Swapping side chains on a minibinder for a DUF6318 domain-containing protein

The target was a DUF6318 domain-containing protein from Neomicrococcus aestuarii, possibly one domain of a longer chain: MAKPQEATPTSPAKNIPEPVMPAAAKKNTAEGLEAFTRYWFEVHNYAQKTGDTKQMMALCVEESAFCDHRKESVDQFTERNAWMIDGDTIISTYFSDQSETPAGYKVSIVEIDQEGRKVYNSDGPIVEANLKSTSGAFESYSIWRDGGWRFLAIDPIDGVEYEQR
The binder was a 75-residue minibinder, which began as: MRRDLSVDSRIEQVAYMRELLLTNPDIDIEDVVARIAEKFGVDEDVVERVITVPYRKYRDKLRNFWNEDFLIFRR

Here is the predicted structure of the unmutated complex.
């Protein structure tokens, strides 16, 4: 098995293993919802590192504009033969009282530390694509459908301000 | 988890509005009002008074989030 390598200013990441869905994420339980929510962001981070959006999108509901937006963002890297250093989305806090939307989406509260990123291609840094780290609180929406969890979106909670560093 | 049917339906109408925007980001306020009115059995003029301000605030929040957060190369 080839060894994973993290991205550098001169090389994209290589041999990054695809995250494995934990057994808990396969159950229609509160613990399963948390495990699935964390897993989806691990797959999203994998997609950003590798350009491979297949699993990230397979876990989404078909109606998810948020997921379509995330795929478009990753594909822009592929189009430009570009890569990033850092940029992981990290759930620092998770909570759910199992409340539901009218259509049955489960609602969780997540606090997210969004890593800043530095972007490169073979010509060197693409500084206009760099982002500083930020943090915020979001509602997360998922639904149990056809025997599995499916992801809809996150959106910011009203009155929460993003920090930039 | 279980909702009391005597609870103020304004909270439920706003929750449904948010869901509509998350799944139909270009939906306009007229269509949102019509869908809420049908789902909750409430006159459209009553729905419009409940959701006009929340609709504008939430749609602006989503647009700001999508335009500024998670974008790789700005368009």
């Amino acid at each position: 098995m080839a060894k994973p390598q993290e991205a550098t200013p001169t090389s994209p990441a290589k041999n990054i293993p695809e995250p494995v869905m934990p057994a808990a994420a396969k159950k229609n339980t509160a613990e399963g919802l948390e495990a699935f929510t964390r897993y989806w962001f691990e797959v999203h981070n994998y997609a950003q590192k590798t350009g491979d959006t297949k699993q990230m999108m397979a876990l989404c509901v078909e109606e998810s504009a948020f997921c379509d937006h995330r795929k478009e963002s990753v594909d822009q890297f592929t189009e430009r033969n570009a890569w990033m250093i850092d940029g992981d989305t990290i759930i620092s806090t998770y909570f759910s009282d199992q409340s539901e939307t009218p259509a049955g989406y489960k609602v969780s509260i997540v606090e997210i530390d969004q890593e800043g990123r530095k972007v490169y291609n073979s010509d060197g840094p693409i500084v206009e694509a760099n982002l500083k780290s930020t943090s915020g609180a979001f509602e997360s929406y998922s639904i149990w459908r056809d025997g599995g969890w499916r992801f809809l979106a996150i959106d910011p909670i009203d009155g929460v301000e993003y920090e930039q560093r | 988890m279980r909702r009391d049917l005597s609870v103020d339906s304004r909270i439920e109408q706003v929750a449904y509005m948010r869901e509509l925007l998350l799944t139909n980001p270009d939906i306009d306020i007229e269509d949102v009002v019509a869908r809420i009115a049908e789902k909750f059995g409430v006159d459209e003029d009553v729905v419009e008074r409940v959701i006009t301000v929340p609709y504008r605030k939430y749609r602006d929040k989503l647009r700001n989030f999508w335009n500024e957060d998670f974008l790789i190369f700005r368009r």
Everything that follows, structures and outcomes alike, was computed by a structural model and never measured, so please take each effect as likely but unverified.

The first mutant carried three swaps in the binder's C-terminal loop: Phe70→Tyr, Leu71→Pro and Phe73→Tyr. In the starting design, Phe70 lay against the target's Arg70, and its backbone hydrogen-bonded to the target's Arg70 and Ser73. Leu71 rested on the target's His69. Phe73 sat among the target's Gln76, Phe77, Arg80 and Ala129, with its own backbone bonded to Gln76. Together the swaps were predicted to diminish binding, and the model could not settle on a placement for the new loop. One possible reason is the proline, which stiffens a backbone and cannot donate a hydrogen bond from it, but nothing here separates the three. The starting design remained the running best.

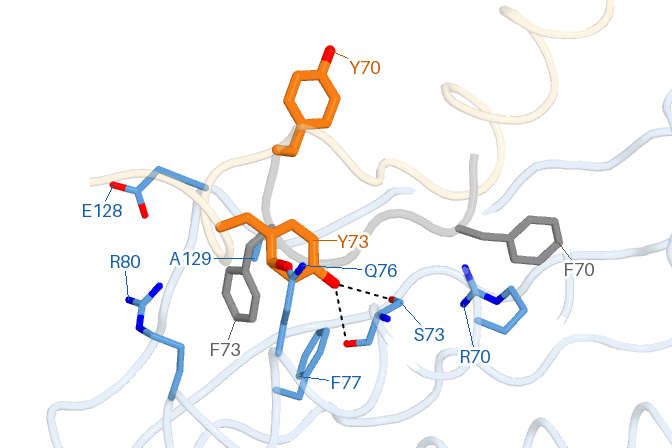
Close-up of Phe73→Tyr and Phe70→Tyr, with the old side chains in gray, the new ones in orange and target residues including Arg70, Gln76, Phe77 and Arg80 in blue. Dashes in these pictures mark polar contacts in a single prediction; the text counts only contacts that most of the models share.

The next mutant had a single swap, Thr23→Ala, near the end of the binder's helix 1. Thr23 had touched the target's Glu63 and Leu152. Predicted binding was stronger, and Ala23 entered the running best. The alanine still met Glu63, and its backbone now paired with the backbone of the target's Ala65. Farther off, the binder's Lys39 gained a side-chain hydrogen bond to the backbone of the target's Pro102. Perhaps it helped to remove a hydroxyl that had no hydrogen-bonding partner on the target.

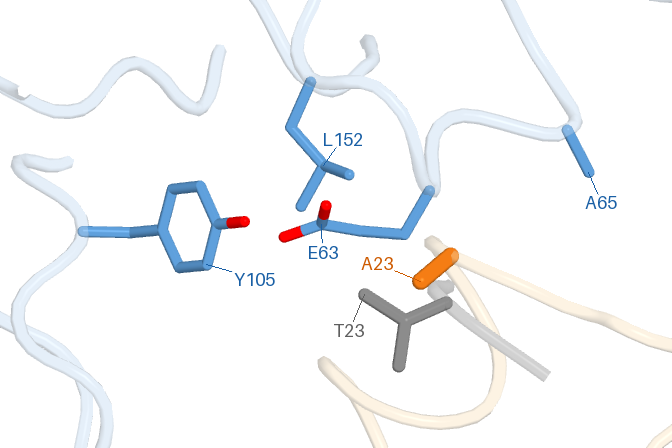
Close-up of Thr23→Ala, with the target's Glu63, Ala65, Tyr105 and Leu152.

Then came Asn24→Asp, Tyr58→Asp and Phe70→Met together. Asn24, in the loop after helix 1, only grazed the target's Glu63 and Ala65. Tyr58, on helix 3, hydrogen-bonded to the target's Asp155 and lay against it. Phe70 now made only light contact with several target residues, among them Arg70, Gln114 and Arg117. The predicted effect was strongly negative, with no trustworthy placement for any of the three new residues. The likeliest trouble is charge: two new acids were introduced where the old residues had met the target's Glu63 and Asp155, and like charges repel. The running best did not change.

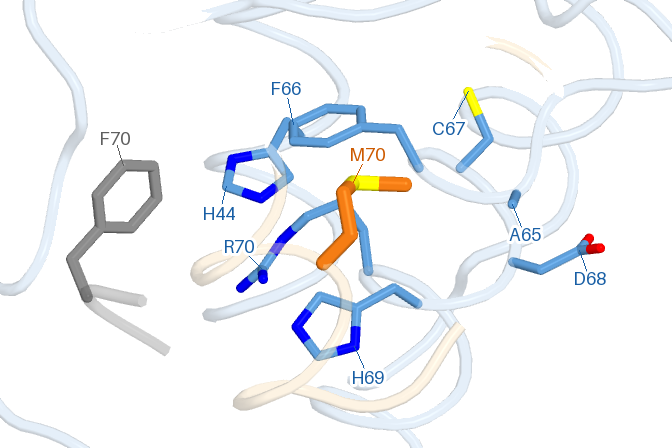
Close-up of Phe70→Met laid onto the earlier design's pose, with target residues including His44, Phe66, His69 and Arg70.

Another triple followed: Tyr58→Met, Phe70→Met and Leu71→Gly. Tyr58 and Phe70 had the roles just described, while Leu71 brushed the target's Ser73 and Arg117. Binding was again predicted to be much weaker, and the model gave no reliable view of the new contacts. Methionine cannot replace tyrosine's hydrogen bond to Asp155, which may be part of the story. Still, positions 58 and 70 had now changed together twice, so neither could be blamed alone. This mutant was set aside.

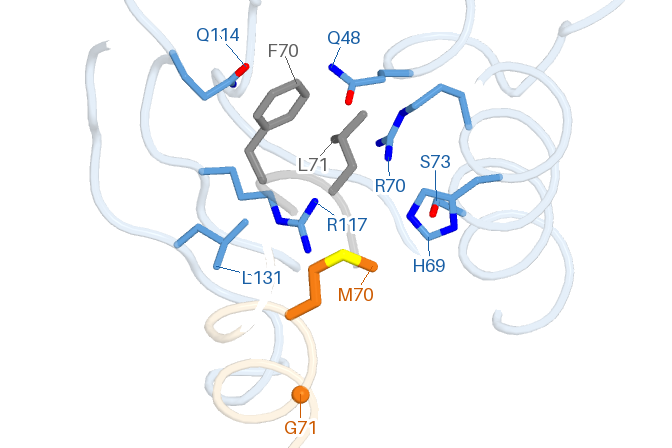
Close-up of Phe70→Met and Leu71→Gly laid onto the earlier design's pose, with target residues including Gln48, Arg70, Gln114 and Arg117.

The next three swaps were spread out: Phe40→Leu on helix 2, Lys61→Asn on helix 3 and Arg75→Met at the C-terminus. Phe40 rested on the target's Pro102. Lys61 formed salt bridges with the target's Asp155 and Asp158, and its side chain also hydrogen-bonded to the backbone of Pro156. Arg75 came only lightly near the target's Glu72. This mutant was predicted to diminish binding, and its interface was not resolved with confidence. Asparagine carries no charge, so it could not have kept Lys61's salt bridges, though the other two swaps may have contributed. The running best stood.

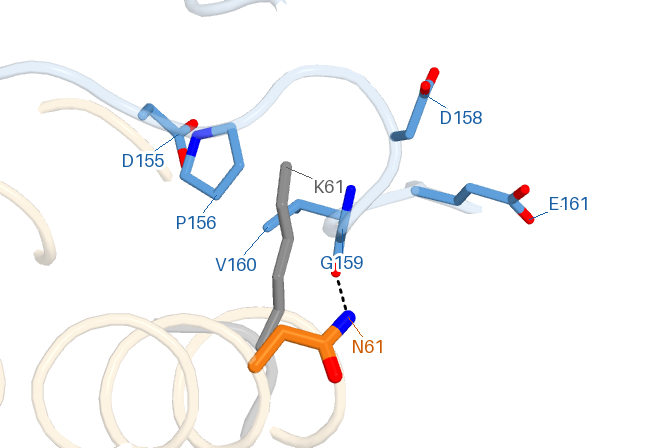
Close-up of Lys61→Asn, with target residues including Asp155, Pro156 and Asp158.

Next was Ala15→Gln alone, on helix 1, where the alanine touched the target's Pro102. Predicted binding was essentially unchanged, so the swap was not carried forward. Yet Gln15 reached more of the target, meeting Thr101 and Pro102 and hydrogen-bonding to Tyr141. The binder's Glu12 and Tyr16 also picked up contacts, with Pro102 and Ala103 respectively. The contacts don't explain why all this brought no predicted gain.

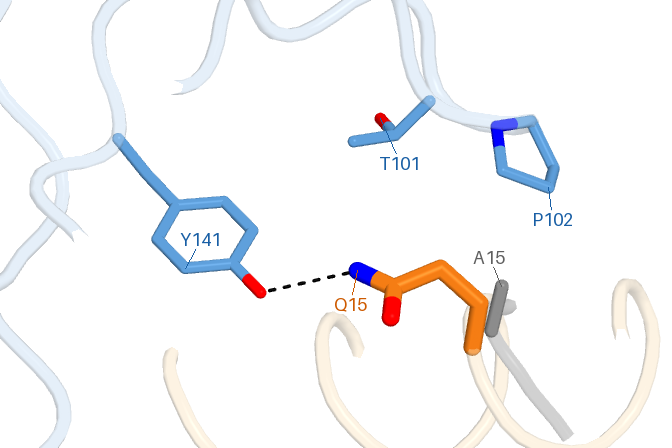
Close-up of Ala15→Gln, with the target's Thr101, Pro102 and Tyr141.

Lys61→Arg was then tried by itself, one positive side chain for another, at the site facing the target's Asp155, Pro156 and Asp158. Predicted binding was weaker. Arg61 kept the salt bridge with Asp155 but lost the one with Asp158 and the bond to Pro156's backbone. Elsewhere, the binder's Arg18 lost a salt bridge with Asp155, and Lys39 lost its bond to Pro102's backbone. Keeping the charge was apparently not enough when so many polar partners were given up. Lysine stayed in the running best.

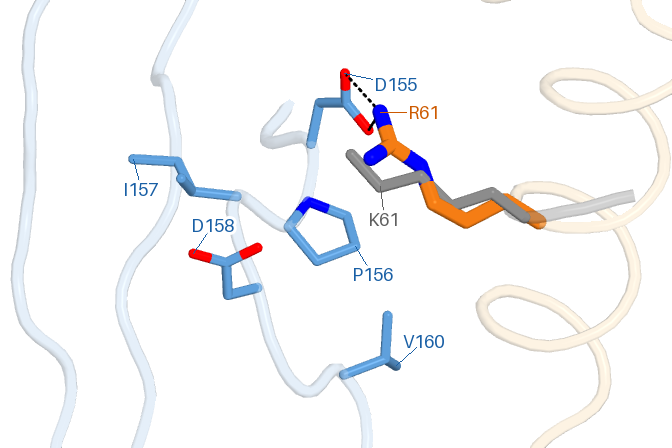
Close-up of Lys61→Arg, with target residues including Asp155, Pro156 and Asp158.

The following mutant combined Trp66→Tyr at the end of helix 3 with Asp69→Tyr and Ile72→Val in the loop beyond. Trp66 lay over the target's Ala65, Phe66 and His69. Asp69 formed a salt bridge with the target's Arg70, and Ile72 made slight contact with Arg117. The predicted effect was positive, and all three swaps joined the running best. Tyr66 held the same surface and added a side-chain hydrogen bond to Phe66's backbone. Tyr69 gave up the salt bridge but settled against the target's Gln114, Phe138 and Tyr162, while Val72 met Ser73 and Gln76. The binder's Phe65 and Phe70 both gained contact with the target's Phe66, although Lys39 lost its bond to Pro102's backbone. An aromatic ring at 69 plausibly suits a patch containing Phe138 and Tyr162, but the three swaps were never separated.

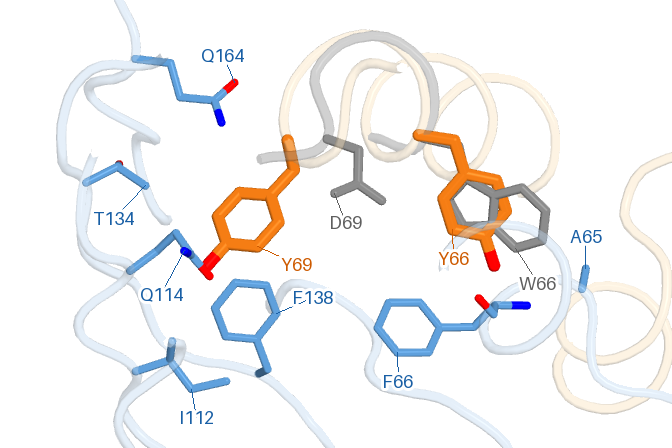
Close-up of Trp66→Tyr and Asp69→Tyr, with target residues including Ala65, Phe66, Gln114 and Phe138.

Lys39→Pro came next, on helix 2, where Lys39 rested on the target's Pro102. Binding was predicted to be far weaker, and the model lost confidence in how the binder sat. Proline disrupts helices, so the damage may have been to the binder's own fold rather than to one contact. Lys39 was kept.

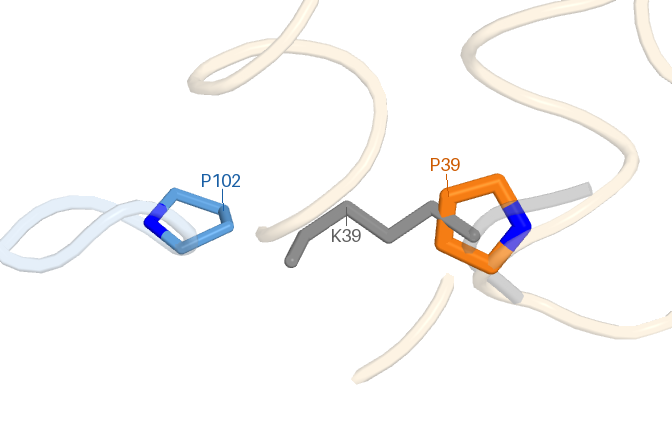
Close-up of Lys39→Pro laid onto the earlier design's pose, with the target's Pro102.

Ala15→Gln then returned, this time in a running best that carried Tyr66, Tyr69 and Val72. The alanine's contact was again Pro102. Now the swap was predicted to boost binding, and Gln15 was carried forward. Its own contacts matched those of the first attempt: Thr101, Pro102 and a hydrogen bond to Tyr141. Lys39 also regained its bond to Pro102's backbone, while Glu19 and Leu22 each lost a contact. A polar side chain long enough to reach Tyr141 seems reasonable here, but the contacts don't show why the surrounding design mattered so much.

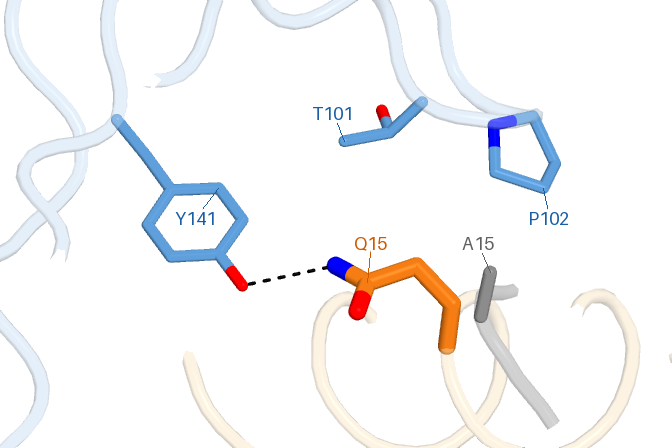
Close-up of Ala15→Gln in the later design, with the target's Thr101, Pro102 and Tyr141.

Helix 1 was the site of the next triple: Leu5→Phe, Glu19→Tyr and Leu22→Trp. Leu5 had no steady contact with the target. Glu19's side chain hydrogen-bonded to the target's Thr101 and to the backbone of Ala103. Leu22 lay against the target's Tyr141 and Leu152, and its backbone paired with that of Ala65. Predicted binding fell sharply, without a dependable placement. Tryptophan is much larger than leucine and may not have fitted at 22, though losing Glu19 could matter as much. None of the three was kept.

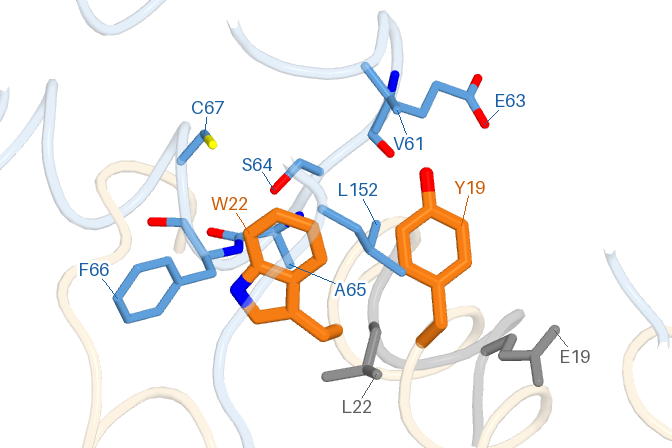
Close-up of Leu22→Trp and Glu19→Tyr laid onto the earlier design's pose, with target residues including Glu63, Ala65, Phe66 and Leu152.

A pair on the same helix followed, Glu12→Phe and Tyr16→Ser. Glu12 touched the target's Pro102, and Tyr16 covered both Pro102 and Ala103. This mutant, too, was predicted to bind much more weakly, and the model could not place it convincingly. Serine is too small to replace the tyrosine ring's coverage, a likely part of the loss, but the pair was not split. The running best held.

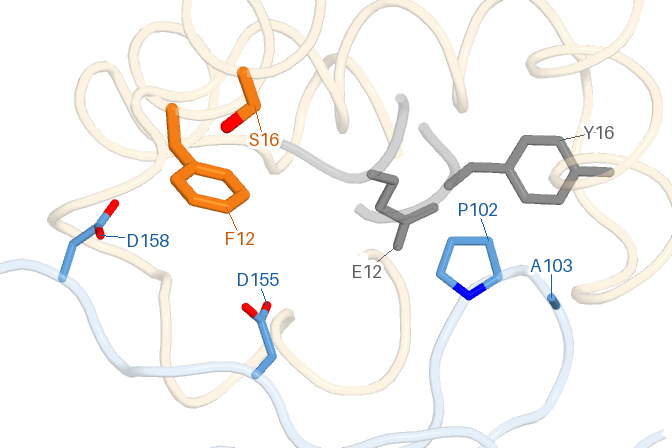
Close-up of Glu12→Phe and Tyr16→Ser laid onto the earlier design's pose, with the target's Pro102, Ala103, Asp155 and Asp158.

Lys61→Val put an uncharged side chain at position 61, where lysine was still bridging Asp155 and Asp158 and bonding to Pro156's backbone. The predicted effect was strongly negative. Valine merely skimmed Pro156, and small gains by Glu19 and Leu22 elsewhere did not make up for it. With only one swap made, the likely reason is clear: valine has no charge to offer two target aspartates. Lysine stayed.

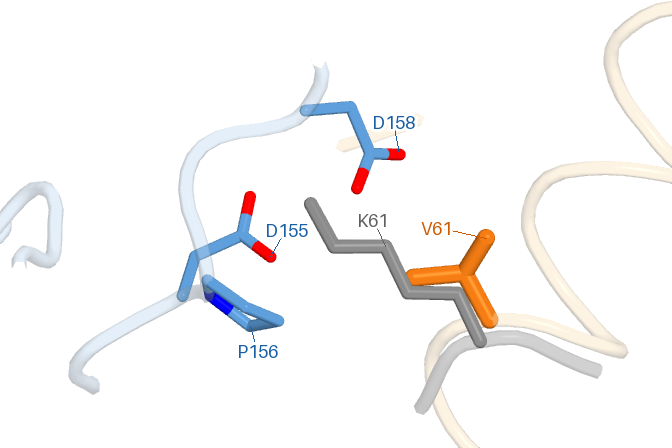
Close-up of Lys61→Val, with the target's Asp155, Pro156 and Asp158.

Arginine was tried again at 61, now paired with Phe73→Tyr. Phe73 still sat among the target's Gln76, Phe77, Arg80 and Ala129, with its backbone bonded to Gln76. The pair was predicted to diminish binding. Arg61 kept both salt bridges but lost the bond to Pro156's backbone, and Tyr73 was left with little more than a glancing touch on Arg80. Tyrosine's added hydroxyl may sit poorly where phenylalanine had nestled beside Phe77 and Ala129. Neither swap was carried forward.

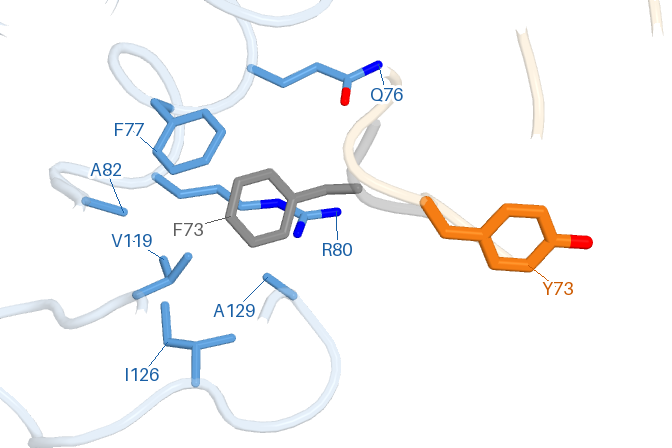
Close-up of Phe73→Tyr, with target residues including Gln76, Phe77, Arg80 and Ala129.

Lys61→Arg appeared once more, now with Leu62→Ile, its neighbor on helix 3. Leu62 only skirted the target's Asp155. This time predicted binding was stronger, and both swaps entered the running best. Arg61 bridged Asp155 and kept the bond to Pro156's backbone, while Ile62 touched the target as lightly as leucine had. Leu22 gained contact with Asp155, but its backbone pairing with Ala65 disappeared, as did Tyr66's bond to Phe66's backbone. The contacts alone don't account for the gain, and Ile62 was never tested without Arg61.

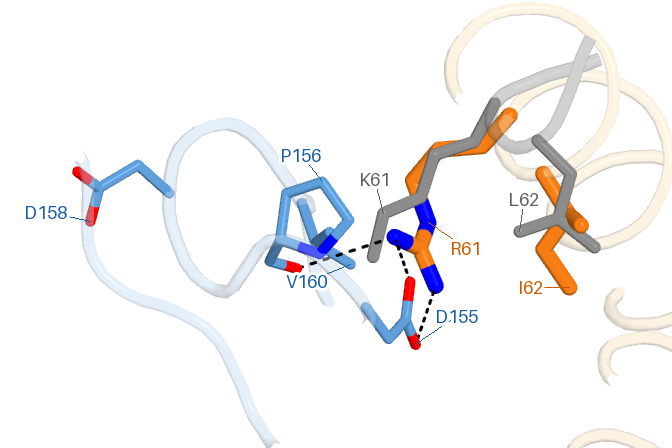
Close-up of Lys61→Arg and Leu62→Ile, with the target's Asp155, Pro156, Asp158 and Val160.

The next mutant joined Arg18→Lys on helix 1, Arg56→Tyr on helix 3 and Phe70→Trp in the loop. Arg18 formed salt bridges with the target's Glu139 and Asp155. Arg56 had no steady contact. Phe70 lay against the target's His44, Phe66 and Arg70. Predicted binding was about level with the running best, which therefore stayed. Lys18 kept both salt bridges and added a hydrogen bond to Tyr141, and Trp70 gained one to Gln114 but left His44. Tyr56 still found no steady partner. Why these new bonds brought no predicted gain is unclear.

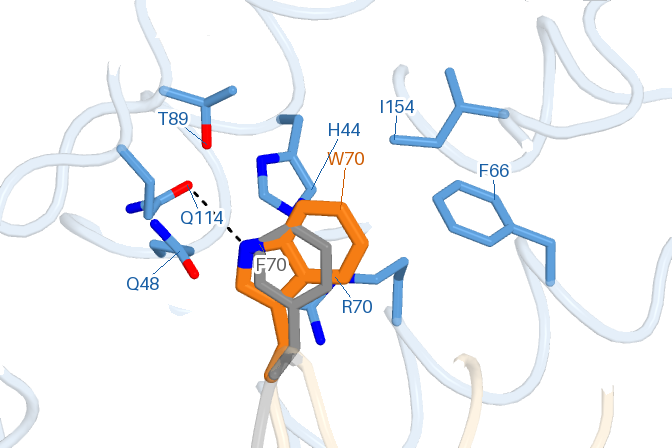
Close-up of Phe70→Trp, with target residues including His44, Phe66, Arg70 and Gln114.

Arg18→Lys and Phe70→Trp then came back with Leu71→Gly, while Arg56 was left alone. Leu71's backbone had bonded to the target's Arg117, and its side chain had rested on Leu131. Predicted binding was stronger, and all three swaps were adopted. Lys18 behaved as before. Trp70 now covered His44, Phe66 and Arg70, and its side chain hydrogen-bonded to both Thr89 and Gln114. Gly71 kept only faint contacts, so its possible benefit is indirect: glycine's flexibility may have let the tryptophan settle.

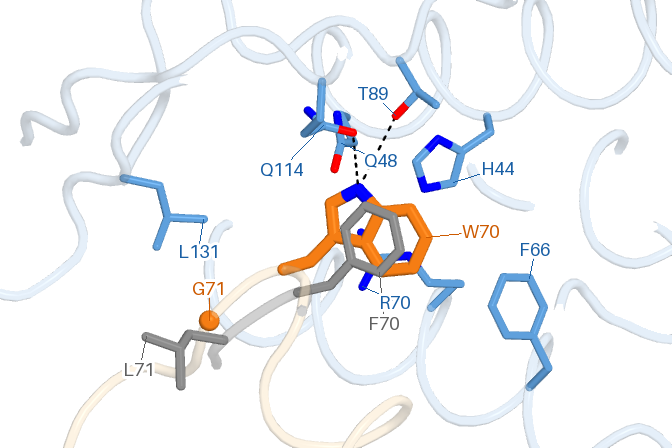
Close-up of Phe70→Trp and Leu71→Gly, with target residues including His44, Phe66, Thr89 and Gln114.

That mutant was the best of all, with predicted binding far stronger than the starting design's: MRRDLSVDSRIEQVQYMKELLLANPDIDIEDVVARIAEKFGVDEDVVERVITVPYRKYRDRIRNFYNEYWGVFRR

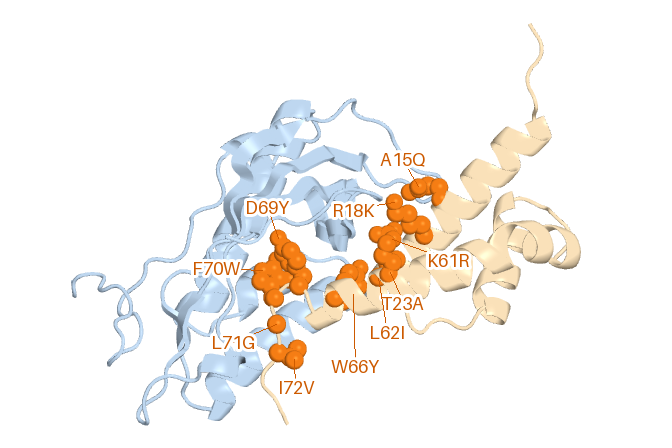
The whole final complex, with the target in pale blue, the binder in pale orange and the side chains that differ from the start as orange spheres.

So what does this target want from a binder, as far as the predictions go? At position 61 they favor a positive side chain facing Asp155 and Asp158. Valine alone was strongly unfavorable, asparagine lost in company, and arginine gained only alongside Ile62. Position 18 also suits a positive residue, near Glu139 and Asp155.

In the C-terminal loop, the predictions favor large aromatics: tryptophan at 70, tyrosine at 69 and phenylalanine at 73. Methionine at 70 and tyrosine at 73 appeared only in losing combinations, so those warnings are suggestive rather than proven. Position 71 depends on its company: glycine lost in one set and gained in another.

On helix 1, the predictions favor a small alanine at 23 and, in the later design, a glutamine at 15 that reaches Tyr141. Tyr16, Glu19 and Leu22 look worth keeping, as does Tyr58 on helix 3, though each was changed only alongside other residues. What to avoid is clearest for proline at 39; new acids near Glu63 and Asp155 also look unwise. One open question is the binder's Arg75, which ended up close to the target's Arg80, a pairing of like charges that no single swap has tested.